# Fitting a nanobody to a Lactobacillus DDE-type protein

This site on a Lactobacillus DDE-type integrase/transposase/recombinase mixes nonpolar side chains with acidic ones across strands, loops and helices. A binder has to cover the greasy parts without stripping water from polar groups and leaving them unpartnered. All structures and binding outcomes here come from computation, not measurement.

The target, possibly one domain of the protein: VGKVADNLLQQHFDEERPYHVLHTDITEYALTNGKKVYISPVADEASLEIPACTASYSPDMELVLGMLDELETKLPAYSHPVIHSDQGSQYQSPTYQARLKEMELVQSMS

The starting nanobody: QVQLVESGGGLVQPGGSLRLSCAASGFTIIIYNLYWVRQAPGKGPEWLSHMIPIAGLVKYTDSVKGRFTISRDNAKNTLYLQMNSLKPDDTAVYYCVAGPFLGSIPLYWGQGTQVTVSS

Backbone model:
């Protein structure tokens, strides 16, 4: 009981500031023709907006790097948000992590 | 055809808990904006909670923060609302609502499930 309440109170202090904490994940979606598409959005925790979203038939590095390229066009000047994901293999890739450093984003994983 | 069906409502004492379910068909909930909305007799609708597509970040209205939890089960294509510490003021018809990933229309509404909190 106390653990849930503490987390909710702590979240209230930072959730109102856009482009401080971003979340990203990949999901697959089955099309009616039997093909699968993989979708990689990034969402802003404060506003719940999705400033970037890419899709591909392959869950490769182009999917997540393309998302980061789109995100870069939307980030406010001098913004250095945390970008949070699960521990998926794409997010553990040196290529992904190098791109985050180029963009001055701070990586977080659950 | 798109359909949302709520269930799990009923009569509960103050301080009690209920879990509402919203079974979706005709679309895949992971790529939709999902909401819970309630309407008490003689009042306008109150939008309680919002879950965004894919990443699943959530927001709640102040009246239910800390007591209600929205969640989804993508394998069952079902949205849930766990309601704890229920109060008589929570008495209402509860609706699940789905909206498209991008854009604001159309919104799809369930038919609602009644929740009554009384001693």
């Amino acid at each position: 009981v106390g653990k849930v309440a503490d987390n909710l109170l702590q979240q209230h202090f930072d959730e109102e500031r856009p482009y401080h904490v971003l979340h990203t994940d990949i999901t697959e979606y089955a099309l009616t023709n039997g093909k699968k598409v993989y979708i990689s959005p990034v969402a802003d925790e404060a506003s719940l907006e999705i400033p970037a979203c890419t899709a591909s038939y392959s869950p490769d590095m182009e999917l997540v790097l393309g998302m980061l390229d789109e995100l870069e066009t939307k980030l406010p000047a001098y913004s250095h948000p945390v970008i949070h994901s699960d521990q998926g293999s794409q997010y553990q890739s040196p290529t992904y992590q190098a791109r985050l450093k180029e963009m001055e984003l701070v990586q977080s994983m659950s | 055809q798109v359909q949302l069906v709520e269930s799990g409502g009923g009569l509960v004492q103050p301080g009690g808990s209920l879990r509402l379910s919203c079974a979706a068909s005709g679309f895949t909930i992971i790529i939709y904006n999902l909401y819970w909305v309630r309407q008490a007799p003689g009042k306008g609708p109150e939008w309680l909670s919002h879950m965004i597509p894919i990443a699943g970040l959530v927001k709640y209205t102040d009246s239910v923060k800390g007591r209600f939890t929205i969640s989804r089960d993508n394998a069952k294509n079902t949205l849930y609302l766990q309601m704890n510490s229920l109060k008589p003021d929570d008495t209402a018809v509860y609706y699940c609502v789905a909206g498209p990933f991008l854009g604001s229309i159309p919104l799809y509404w369930g038919q609602g499930t009644q929740v009554t909190v009384s001693s």

Numbering runs sequentially along each chain, not by an antibody scheme. Target residues are always marked as such, and all others belong to the binder. Each trial modifies the baseline, the best design so far, and is compared with it.

## CDR1 and CDR2 against the target strands

Trial 1 makes the replacement I31Y in CDR1 and ranks worse, so the starting design remains the baseline. I31 rests against target Y29, whereas the tyrosine variant cannot be placed reliably. The larger ring may not fit there, though no new contacts are available to confirm this.

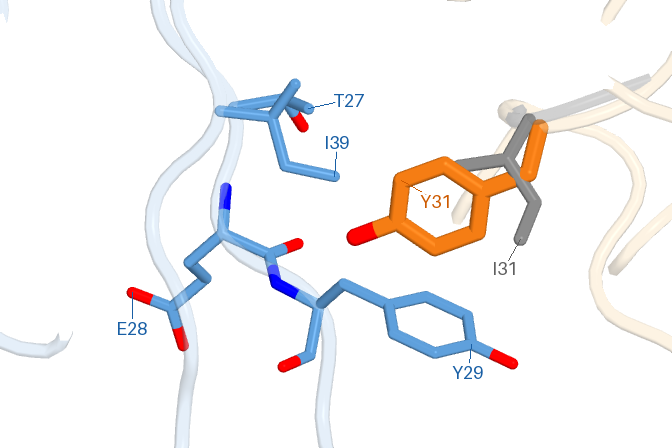
I31Y overlaid on the earlier pose near target T27, E28, Y29 and I39, with the old side chain gray, the new one orange and target residues blue. In every panel, a dashed line is a polar contact in that particular model; the description keeps to bonds found in a majority of the models.

Trial 2 combines N33H with A55L and ranks far better, becoming the baseline. N33 has no consistent partner, but H33 reaches target I50. In CDR2, A55 only grazes target A43, while leucine extends across target H23, T24, D25 and A43. CDR3 also gains contacts, although I30, I54 and L57 lose some. Fuller coverage of the strands is a plausible cause, but neither replacement can be credited alone.

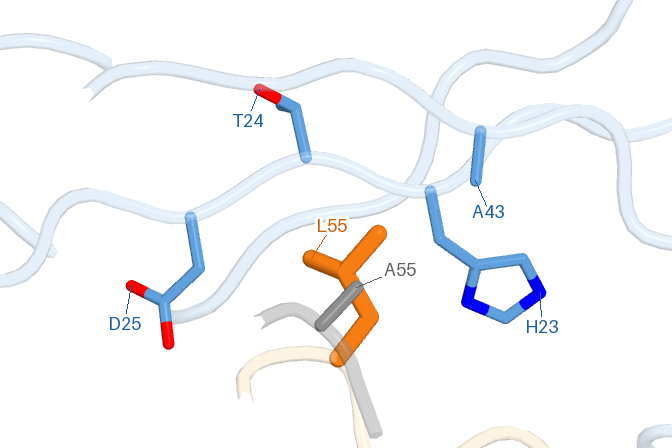
A55L with target H23, T24, D25 and A43.

In trial 3, L57V is expected to reduce affinity sharply, and leucine stays. L57 lies against target H23 and L48; with valine, no dependable binding arrangement emerges. Valine is shorter and branches next to the backbone, so it probably fills this space less well.

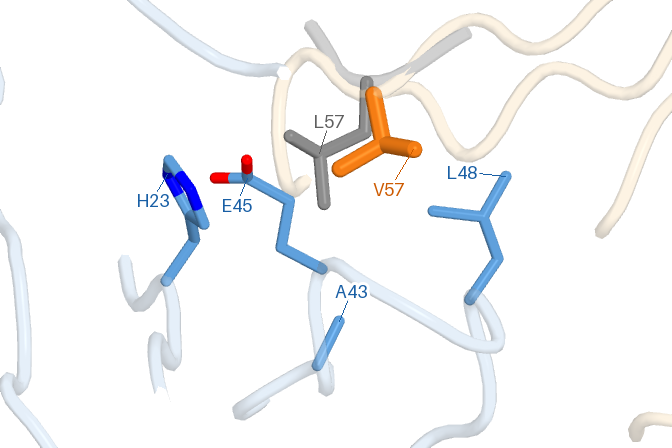
L57V overlaid on the earlier pose beside target H23, A43, E45 and L48.

## Around the target loop at L48 and I50

Trial 4 pairs I52L with F101Y, ranks far lower and is set aside. Position 52 touches target L48 and I50 with either side chain. The ring at 101 keeps target I50 but trades target P41 for C53, while H33 and L102 lose their contacts and I54 and L55 gain some. Placing a hydroxyl on a nonpolar patch could be costly, but the reshaped side chain at 52 may also contribute.

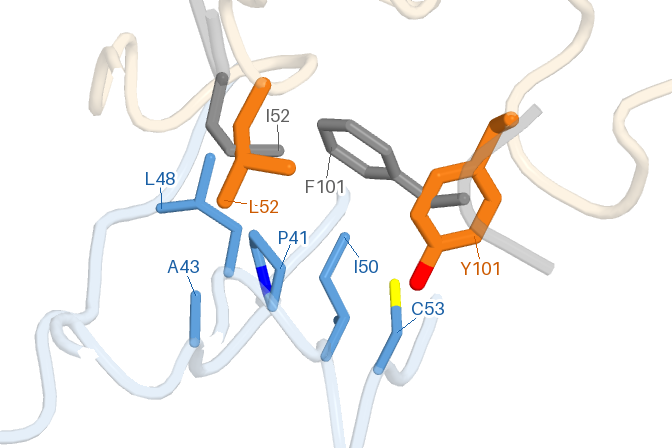
F101Y and I52L among target P41, A43, L48, I50 and C53.

With H50Y, trial 5 ranks far worse, leaving the baseline unchanged. H50 leans on target L48, and the variant yields no trustworthy complex. The position may need histidine's smaller ring or its polar nitrogens.

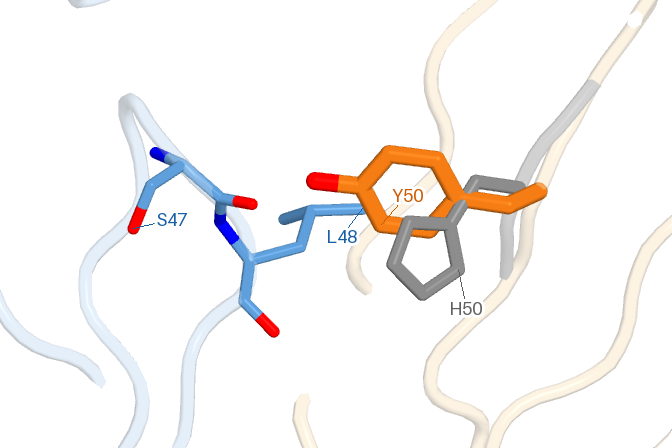
H50Y overlaid on the earlier pose next to target S47 and L48.

Trial 6, I52N, is expected to enhance affinity and is carried forward. Isoleucine offers only nonpolar contact with target L48 and I50. Asparagine still touches target L48 and also hydrogen-bonds to its backbone, which neither isoleucine nor leucine can do with its side chain. That bond probably helps position the loop. The binder shifts too: P53 meets target I50, H33 moves to target E49, I30 replaces I31 against target Y29, and L55 leaves target T24.

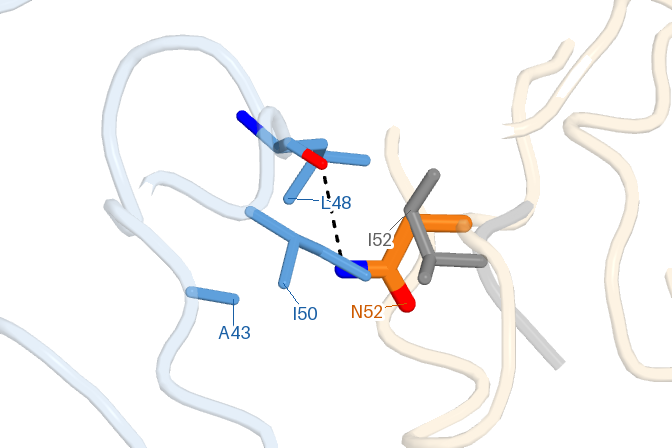
I52N with target A43, L48 and I50, the old binder overlaid on the new pose.

H33E, in trial 7, ranks far lower and is dropped. H33 sits against target E49, and the glutamate variant has no reliable placement. Repulsion between neighboring carboxylates is a reasonable inference.

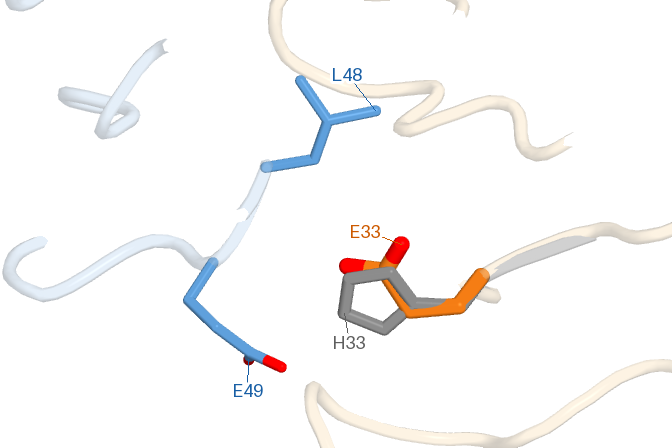
H33E overlaid on the earlier pose near target L48 and E49.

## CDR3 and the target's N-terminal segment

Trial 8 introduces P106V and ranks worse, so proline is retained. Neither residue contacts the target consistently, yet H33 loses target E49 and K59 loses a salt bridge to target E16. Proline restricts the backbone and may act indirectly by shaping CDR3.

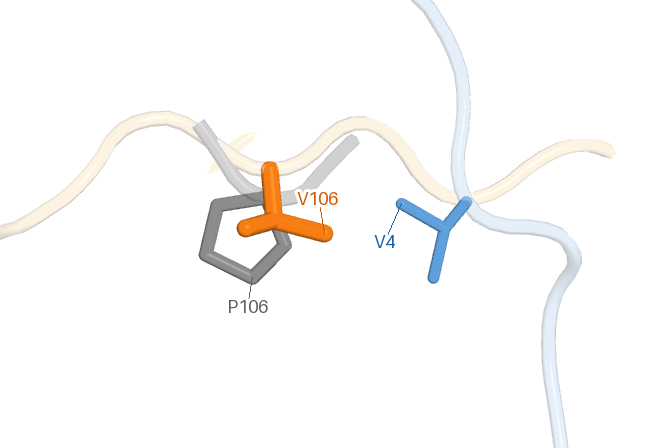
P106V with target V4.

For I105E in trial 9, the ranking is essentially unchanged, and the baseline keeps isoleucine. Neither side chain has a steady target partner in this pose, which may explain why the added charge matters so little.

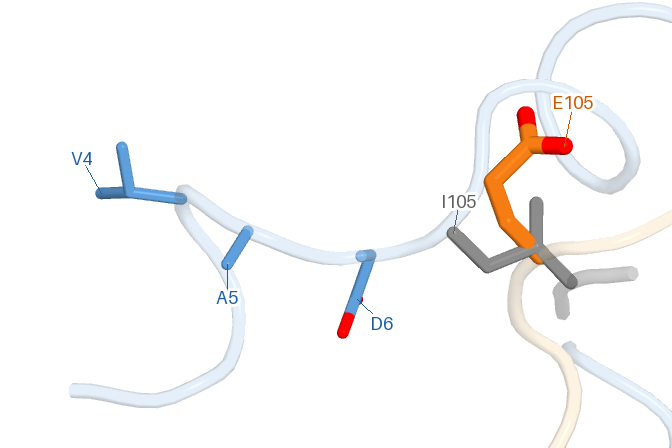
I105E with target V4, A5 and D6.

Trial 10 brings together I31L, L102V, G103N and S104R and ranks higher; all four enter the baseline. None of the old residues engages the target steadily, nor do L31 and V102, while N103 just brushes target D6. R104, however, forms a salt bridge with target D6, hydrogen-bonds to the backbone of target S47 and lies along target E49, which H33 releases as the pose shifts. A long cationic side chain suits this acidic region, although arginine's contribution is not isolated.

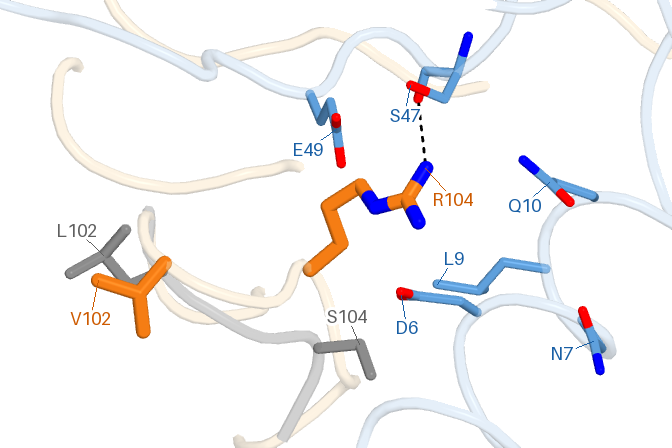
S104R and L102V with target D6, N7, L9, Q10, S47 and E49.

## The strand contacts and the surrounding rim

Trial 11 makes T28I, Y35E, I54P and L57F, a combination that ranks far worse and is discarded. In the baseline, T28 skims target Y29, Y35 meets target L9, I54 covers target T27, I39 and P41, and L57 spans target H23 and L48. The variant gives no credible arrangement. A charge beside a leucine, a constrained CDR2 backbone or extra bulk at 57 could each be responsible.

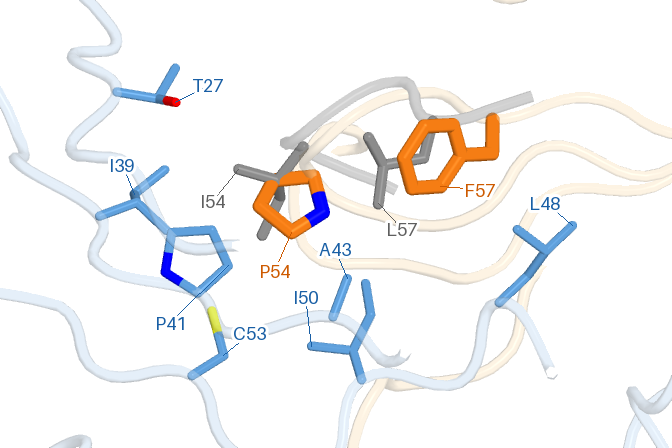
I54P and L57F with target T27, I39, P41, A43, L48, I50 and C53.

T28L and I105E together leave trial 12 about level with the baseline, and neither is adopted. Position 28 stays at the fringe of target Y29. In the current pose I105 touches target V1, G2 and A5; glutamate keeps only target A5 and approaches the like charge of target D6. K59 also loses target F13. These changes look unfavorable, so the contacts do not explain the tie.

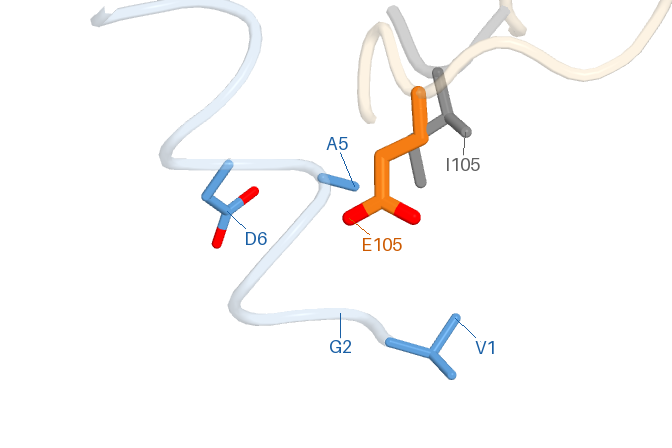
I105E with target V1, G2, A5 and D6.

In trial 13, Y35W with L55F is expected to reduce affinity, and the baseline stands. W35 gives up target L9 for contact with target F13 and a hydrogen bond to target Q11. F55 retains leucine's contacts with target D25, P41 and A43 and adds target H23, T24, V42 and I50. L31 reaches target Y29, but framework W47 loses target H12 and F13, and I54 loses target I39. The larger rings may gain local contact at the expense of the overall fit.

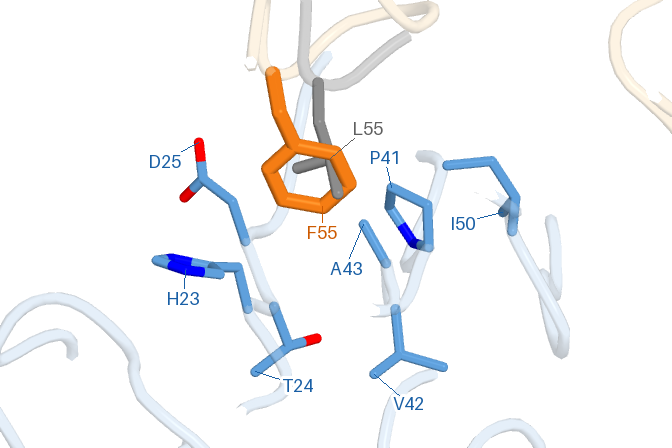
L55F with target H23, T24, D25, P41, V42, A43 and I50.

Trial 14 tests T28L alone and ranks about the same, so threonine remains. Both side chains make only glancing contact with target Y29, suggesting that added hydrophobic surface finds little to bury here.

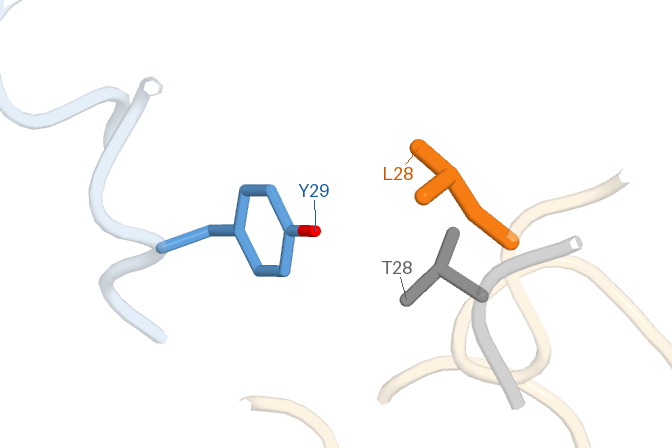
T28L beside target Y29.

L55H, in trial 15, is expected to reduce affinity greatly and is not kept. Leucine rests on target D25, P41 and A43, while the histidine variant cannot be positioned with confidence. Despite the nearby acid, a polar ring probably suits the proline and alanine surface poorly.

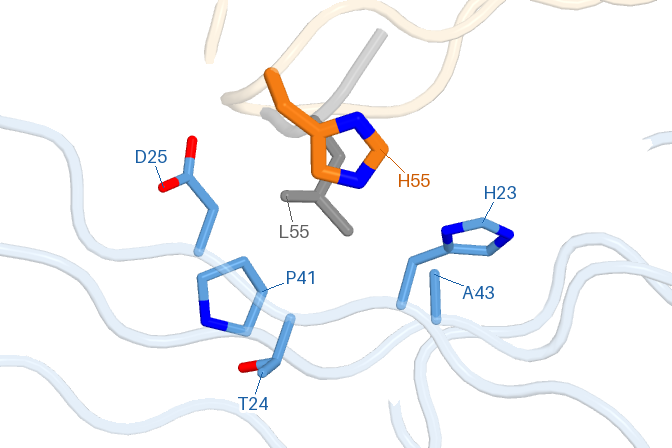
L55H with target H23, T24, D25, P41 and A43.

## CDR2 and the adjoining framework

Trial 16 joins L57V to P106N and ranks far lower, so both are left behind. Like leucine, V57 touches target H23 and L48, and position 106 still lacks a steady partner. T28 settles against target Y29, but W47 comes away from target H12 and F13. The result agrees with the earlier single replacements at 57 and 106, without showing how much each costs here.

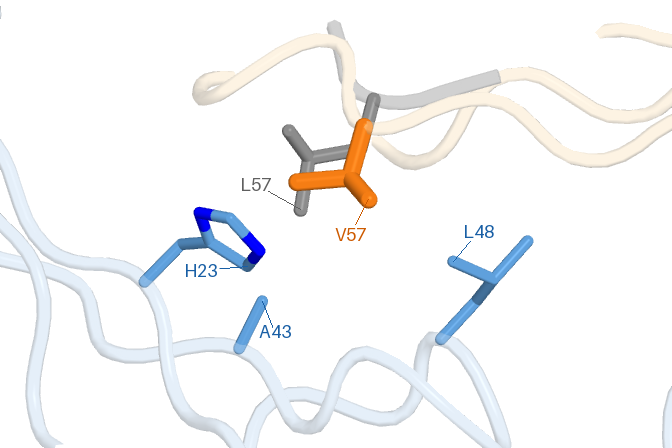
L57V with target H23, A43 and L48.

With Y35F and I54T, trial 17 ranks far worse and is rejected. F35 loses tyrosine's contact with target L9. Where isoleucine sits firmly on target T27, I39 and P41, the smaller, more polar threonine only brushes them and target I50. K59 loses target F13, and a new salt bridge from R104 to target E49 apparently cannot compensate. Either replacement could account for the drop.

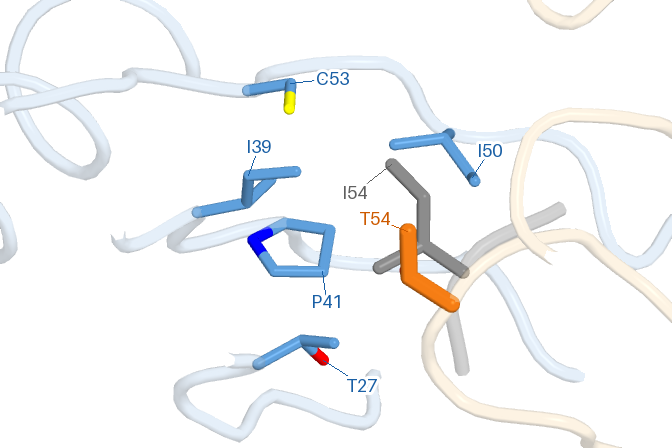
I54T with target T27, I39, P41, I50 and C53.

Trial 18, H50F, ranks far lower, and histidine stays. Both rings touch target F13 and L48, but with phenylalanine W47 loses target H12 and F13. Together with H50Y, this suggests that a six-membered ring disturbs a junction that accommodates the smaller, polar imidazole.

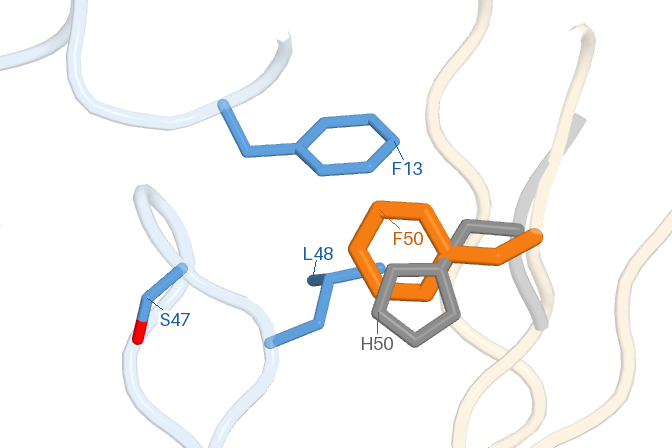
H50F with target F13, S47 and L48.

## The interface as a whole

The best design comes from trial 10 and carries I31L, N33H, I52N, A55L, L102V, G103N and S104R. It ranks far better than the start, and its interface is predicted with confidence.

Its sequence: QVQLVESGGGLVQPGGSLRLSCAASGFTIILYHLYWVRQAPGKGPEWLSHMNPILGLVKYTDSVKGRFTISRDNAKNTLYLQMNSLKPDDTAVYYCVAGPFVNRIPLYWGQGTQVTVSS

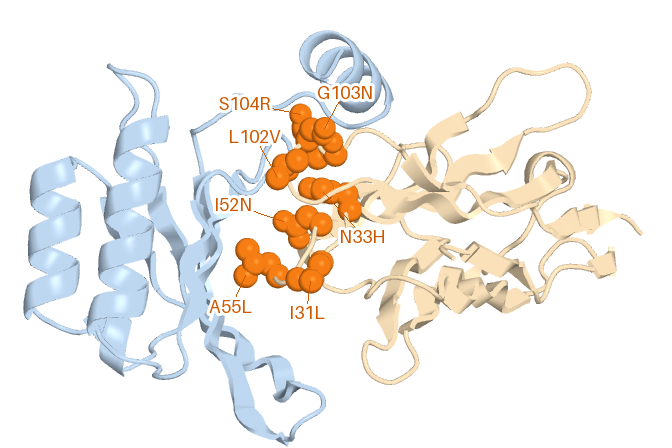
The whole final complex, with the target pale blue, the binder pale orange and side chains that differ from the start as orange spheres.

The predictions favor an interface centered on CDR2. Aliphatic I54, L55 and L57 cover the target strands, while compact, polar H50 and N52 meet target L48, with N52 bonding to its backbone. Around them, F101 covers target I50 and C53, Y35 meets target L9, and W47 lies against target L9, H12 and F13. Several lower-ranking variants lose part of that W47 contact. Basic side chains complement the target's acids, pairing R104 with target D6, K59 with target E16 and K65 with target D14.

The replacements T28L and I105E make little predicted difference. The predictions disfavor larger rings at 50, valine at 57, histidine at 55, glutamate at 33, tyrosine at 31 and loss of proline at 106. Overall, they favor nonpolar side chains sized to the strand surface, with polar groups placed where they can find a partner.